Client: The target is the DNA repair protein RadC from an unclassified Wolbachia.

Target sequence: MLDYLKVSIGSLNKENFRVIYMNKRYRLIAEDLQNFGTVDQTPIYVREIIRRALLIGSTSIVISHNHPSGDIQPSSSDMFLTRQLAEACKSIGIELIDHIIITFSSYFSFKENRLLLE

Starting minibinder: SLLMLMLRMVKRRLREAEEEGAISSEEERELVRQMDDAVRSGDYERAAELMSEVNVQAVLAIYLARLPREDDRRGRQ

Modelled complex:
């Protein structure tokens, strides 16, 4: 019973943040899976993503994370993080391709919903 | 059960990824086997963690395969 309840989508899966670093031809360079804590957008996350991208020569990135609640809608924190990262990337010639929010039943693309910077 | 619903949903996602050429048939079968084995072992916490990771990998594989720039991995669209 308890183990069964532990497999429910929302309560057992913590948010995990994933950054996919690619070159300009969209070939994978690296993939980081790290606990930045909750996705409550802090300048530290943006700075660390940019630092890593520059170190390894990445020019195109995708970020993704899961919502344990099952809700695919981005939070205000997701929106702010995405905007801050997109602005930082643009200023230094790195393309933020997309931010993908993943649940078991679906996903949300910031790009498809016109939520990335123009 | 909820676990079995999750398993079916992730298997469907893997099938989609394979059908789009984002993963091979061999990769799909191996990941299905791993999830099935985890469920059979009775370690349901591990099984759920594996299903979550496999689902993320499948979604990202499909997404990356649909990017318009490269031909060898993403040219099937």
């Amino acid at each position: 019973m308890l183990d069964y309840l532990k497999v429910s989508i929302g309560s057992l899966n913590k948010e995990n943040f994933r950054v996919i670093y690619m070159n300009k031809r969209y070939r994978l360079i690296a993939e980081d899976l790290q606990n930045f804590g909750t996705v409550d957008q802090t300048p530290i996350y943006v700075r660390e993503i940019i630092r890593r991208a520059l170190l390894i020569g990445s020019t195109s990135i995708v970020i993704s994370h899961n919502h344990p609640s099952g809700d695919i809608q981005p939070s205000s924190s997701d929106m702010f993080l995405t905007r801050q990262l997109a602005e930082a990337c643009k200023s230094i010639g790195i393309e933020l391709i997309d931010h993908i929010i993943i649940t078991f039943s679906s996903y949300f693309s910031f790009k498809e919903n016109r939520l990335l910077l123009e | 059960s909820l676990l079995m619903l999750m398993l079916r949903m992730v298997k469907r996602r893997l099938r989609e990824a394979e059908e789009e050429g984002a993963i091979s048939s061999e990769e799909e079968r191996e990941l299905v086997r791993q999830m099935d084995d985890a469920v059979r072992s009775g370690d349901y916490e591990r099984a759920a963690e594996l299903m979550s990771e496999v689902n993320v990998q499948a979604v990202l594989a499909i997404y990356l395969a649909r990017l318009p720039r490269e031909d060898d991995r993403r040219g099937r669209q």

Consultant: Every structure and outcome here is a model's prediction, untested by experiment.

Client: The first mutant changes the binder's S to A at position 41, S to Q at 52 and N to G at 55. What happens?

Consultant: It scores level with the start, which remains the reference. On helix 3, Q52 and G55 only graze target F104, and N55's hydrogen bond to the target's T103 backbone disappears. The binder shifts, gaining contacts with target S105 and Y107 that may compensate. Position 41, on helix 2, makes no lasting contact.

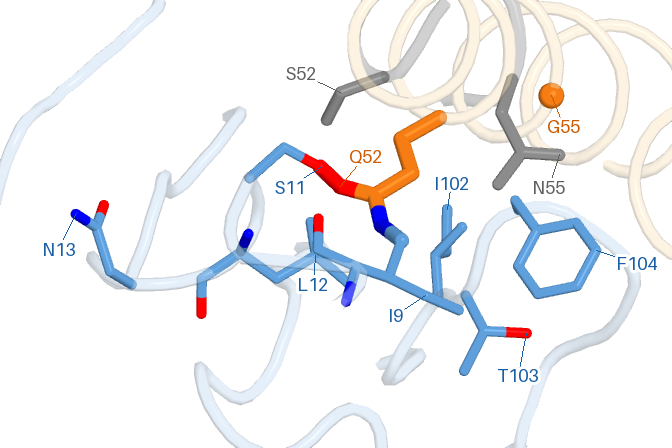
Swaps at 52 and 55 near target T103 and F104, with old side chains gray, new ones orange and target residues blue. These views use one predicted model apiece and draw its polar contacts as dashes; the text goes by what most predictions agree on, which may be fewer bonds.

Client: What about E to D at position 45 and P to R at 68?

Consultant: The modelled interface improves, making this the reference. P68 only brushes target Y26, whereas the longer arginine lies against it and hydrogen-bonds to its backbone. In the shifted pose, binder E49 meets target L12 and binder D71 meets Y26. Neither residue at 45 engages the target.

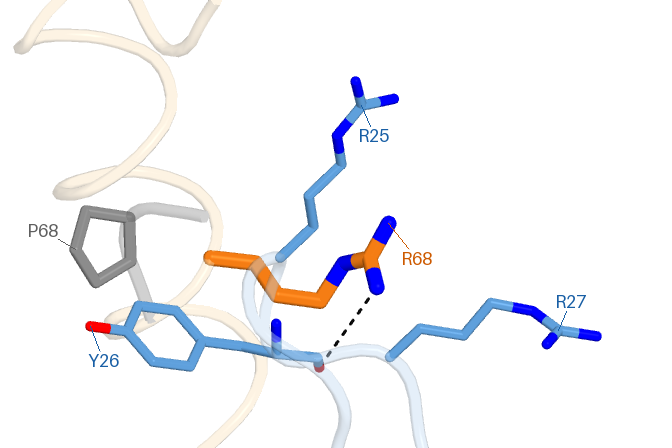
P to R at 68 beside target Y26, with the old binder overlaid on the new pose.

Client: And M to R at position 6, Q to R at 57 and L to F at 64?

Consultant: Together they are expected to help, and all carry forward. F64 keeps leucine's contacts with target I20 and M22 and adds V62, plausibly covering that hydrophobic strand surface more fully. On helix 1, R6 rests against target F104 as methionine does, while 57 has no steady partner.

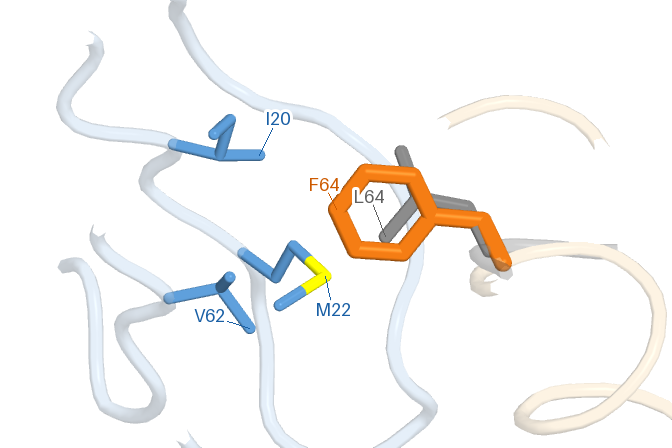
L to F at 64 with target I20, M22 and V62.

Client: R to K at position 13, E to L at 49 and L to K at 67?

Consultant: This mutant scores below the reference. K13 loses arginine's hydrogen bonds to the target backbone at T103 and S105, and L49 leaves target L12. K67 trades packing against target Y26 and I97 for a probably repulsive approach to target K111.

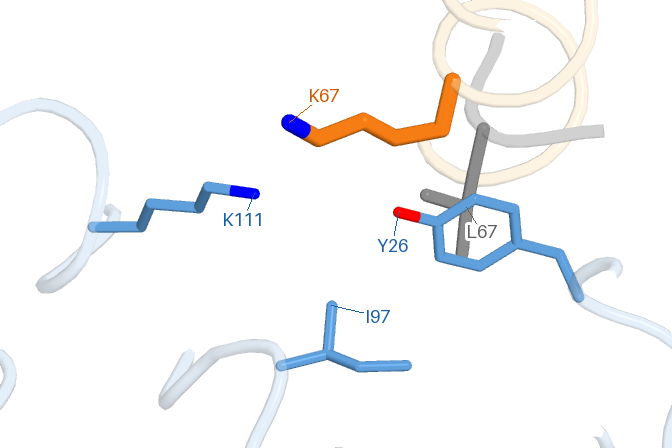
L to K at 67 with target Y26, I97 and K111.

Client: How do R to W at position 13 and V to I at 56 fare?

Consultant: The mutant is predicted to bind better and becomes the reference. W13 replaces arginine's hydrogen bonds with one to the target's F104 backbone and lays its ring against S105 and S106. The slightly larger I56 keeps target R18 and I102 and adds N66. Either swap could be responsible.

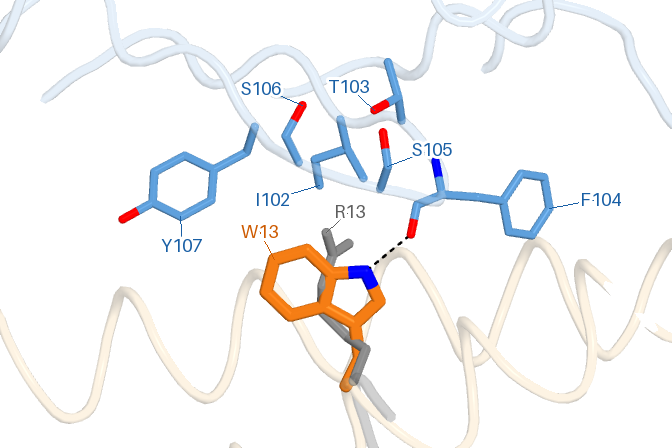
R to W at 13 beside target F104, S105 and S106.

Client: R to Q at position 57 with V to M at 59?

Consultant: The modelled interface deteriorates sharply, so neither stays. M59 retains target I102 but exchanges Y107 for S106 as the pose shifts; perhaps compact valine fits these strands better. Neither residue at 57 makes steady contact, and the contacts hardly explain so large a drop.

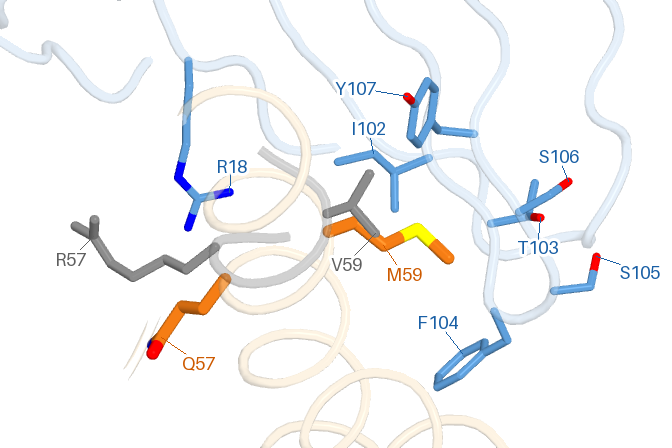
Swaps at 57 and 59 with target R18, I102, S106 and Y107.

Client: L to K at position 31, E to D at 49 and N to G at 55?

Consultant: That scores far below the reference. G55 loses asparagine's hold on target T103 and F104, and binder V10 and W13 also lose their links to F104, suggesting a looser grip on the whole loop. D49 gives up a faint touch on target L12. Position 31, on helix 2, stays off the interface.

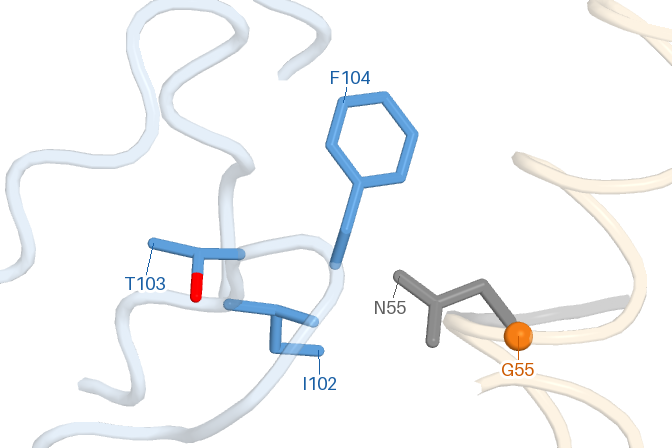
N to G at 55 near target T103 and F104.

Client: What follows from W to H at position 13 and R to K at 57?

Consultant: The pair is expected to hurt, so the reference stands. The smaller histidine touches target S105 but loses S106 and the F104 backbone bond. K57 also brings its positive charge close to target R18.

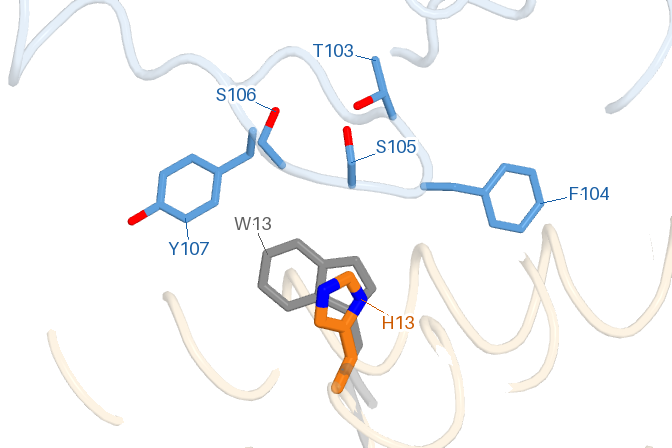
W to H at 13 with target F104, S105 and S106.

Client: S to A at position 41, S to Q at 52 and D to F at 71?

Consultant: This scores above the reference and replaces it. F71 spans target R25 and Y26, where aspartate meets only Y26, and binder R68 gains a bond to R25's backbone. Q52 grazes more of the target than serine, while A41 stays clear. The ring is a plausible contributor, but no mutant isolates it.

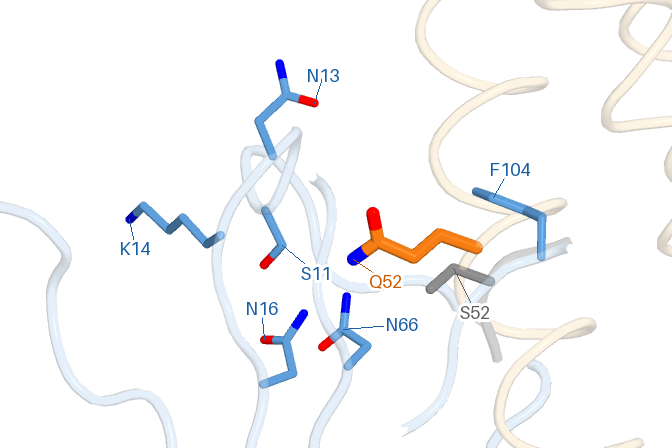
S to Q at 52 near target S11, K14, N16, N66 and F104.

Client: N to G at position 55 alongside L to Y at 67?

Consultant: Predicted binding is much worse, and both are dropped. Y67 touches target Y26 and I97, as leucine does. G55 loses target T103 and F104, and binder M9 and V10 also release F104. Glycine may loosen this region, though the first mutant tolerates it, so context seems to matter.

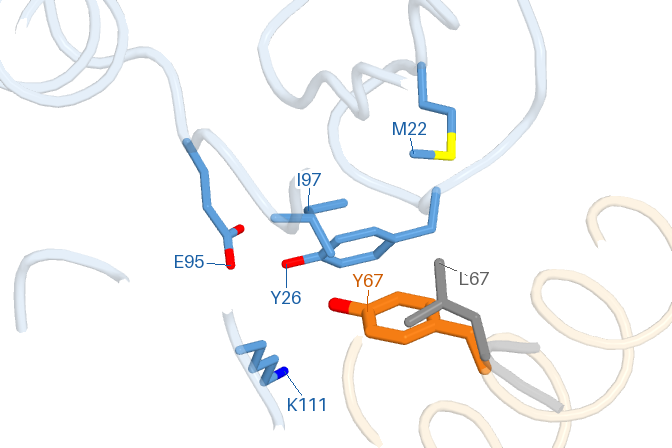
L to Y at 67 with target Y26 and I97.

Client: And E to T at position 49 with N to L at 55?

Consultant: Predicted binding is about unchanged, and the reference stays. L55 lacks the hydrogen bond but nestles against target I102, T103 and F104, so packing may substitute. T49 keeps target L12 while losing V7 and I9. Elsewhere, binder Q52 bonds to target N66, and binder E53 loses its salt bridge to target R18.

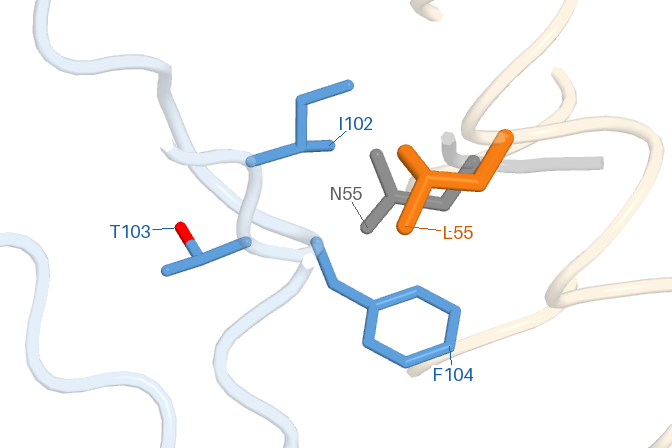
N to L at 55 with target I102, T103 and F104.

Client: A to F at position 58 and F to W at 71?

Consultant: These are expected to hurt badly and are not kept. W71 holds target Y26 but loses R25, and binder E49 leaves target L12. Position 58 has no steady target contact either way, so the size of the loss is largely unexplained.

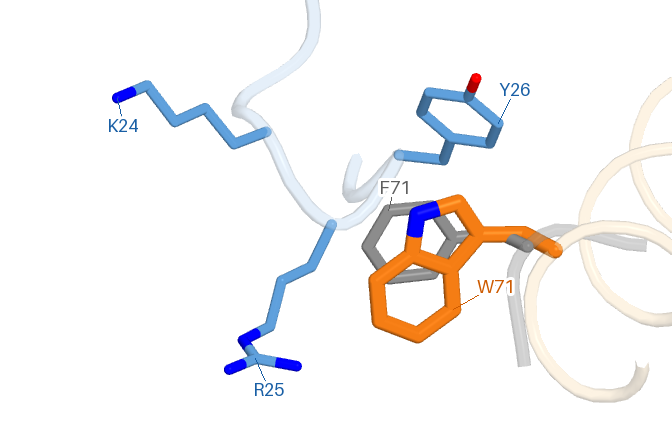
F to W at 71 beside target R25 and Y26.

Client: What of D to W at position 45, I to Y at 56 and L to W at 67?

Consultant: The mutant scores below the reference. W45 reaches target S8, Y56 leaves target R18 and bonds to the N16 backbone, and W67 keeps leucine's partners. However, the pose shifts, parting binder Y63 from target V62 and binder R68 from target R25 and R27. The added bulk may displace more than it contributes.

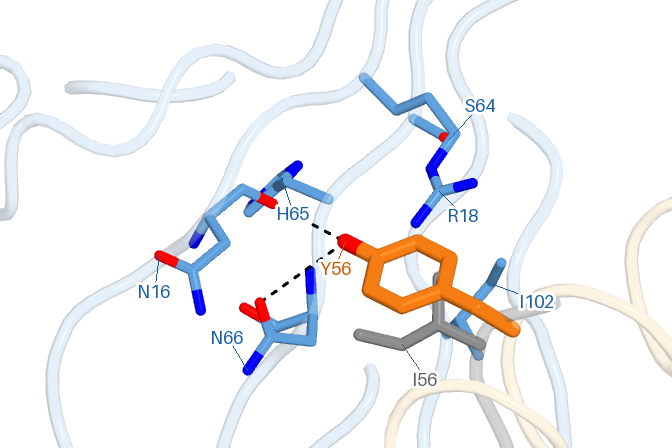
I to Y at 56 with target N16, R18, N66 and I102.

Client: L to F at position 31, E to D at 49 and Y to W at 63?

Consultant: The modelled interface deteriorates, leaving the reference in place. The shorter D49 loses target V7, I9 and L12. W63 still hydrogen-bonds to target D98 but exchanges Y107 for I97, and binder F64 loses target V62, possibly through crowding. F31 stays off the target.

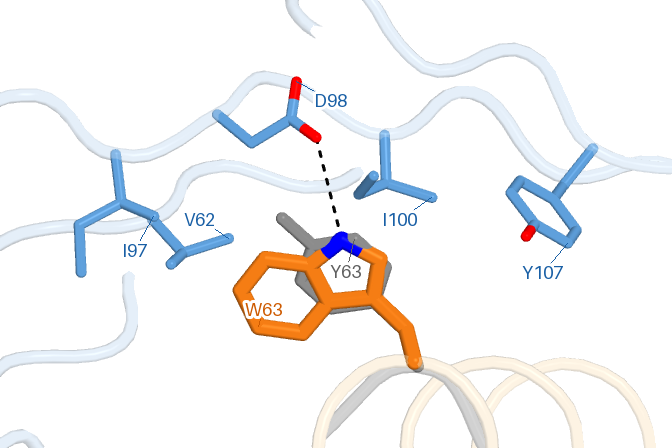
Y to W at 63 among target V62, I97, D98 and Y107.

Client: W to F at position 13 and E to I at 53?

Consultant: This one is predicted to bind worse and is set aside. Phenylalanine still covers target S105 and S106 but has no ring NH to donate to the F104 backbone. I53 touches target I9 instead of forming the R18 salt bridge. Either polar loss could matter.

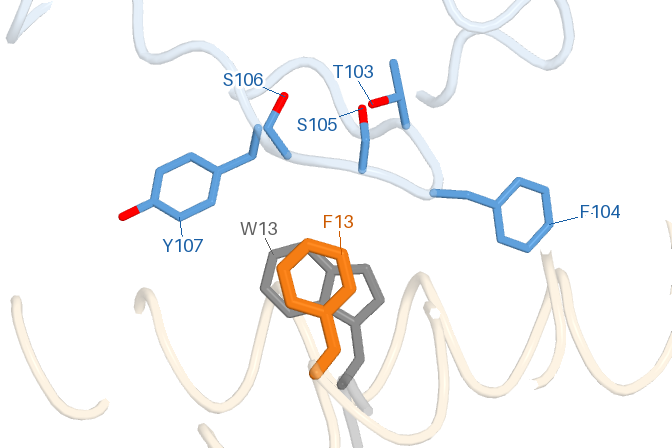
W to F at 13 beside target F104, S105 and S106.

Client: W to R at position 13, F to L at 64 and R to V at 68?

Consultant: The combination is expected to hurt. R13 keeps the bond to target F104 but not the packing against S105 and S106, and L64 loses target V62. V68 touches target Y26 and removes the like-charge pairing with R27, but forfeits the R25 backbone bond.

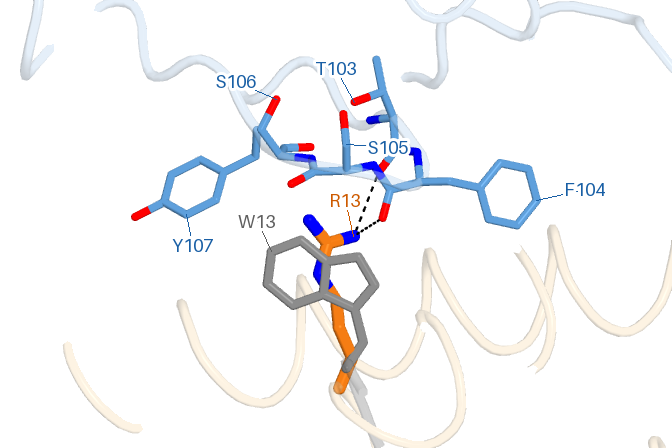
W to R at 13 with target F104, S105 and S106.

Client: Which design is best overall?

Consultant: The ninth mutant, which scores far above the start and has a confidently modelled interface. It carries R6, W13, A41, D45, Q52, I56, R57, F64, R68 and F71.

Its sequence: SLLMLRLRMVKRWLREAEEEGAISSEEERELVRQMDDAVRAGDYDRAAELMQEVNIRAVLAIYFARLRREFDRRGRQ

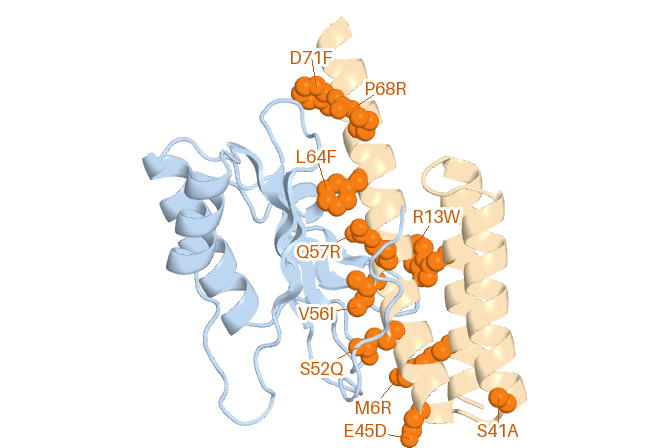
The final complex, with the target pale blue, the binder pale orange and side chains changed from the start as orange spheres.

Client: So what does this target want from a binder?

Consultant: The predictions favor a largely hydrophobic helix 3 face against the target's strands: aliphatic I56, V59 and L60, aromatic F64, and Y63 bonding to target D98. Binder L67, R68 and F71 engage the target loop around Y26. Glutamates suit 49 and 53, reaching target L12 and R18 respectively.

At the target's F104 loop, they favor packing from binder positions 6, 9 and 10, a tryptophan at 13 that both packs and donates a hydrogen bond, and asparagine or possibly leucine at 55.

They generally disfavor glycine at 55, aspartate at 49, lysine near target R18 or K111, and further bulk at 56, 58, 59, 63, 67 or 71. Because the swaps come in groups, each single-position preference remains an inference.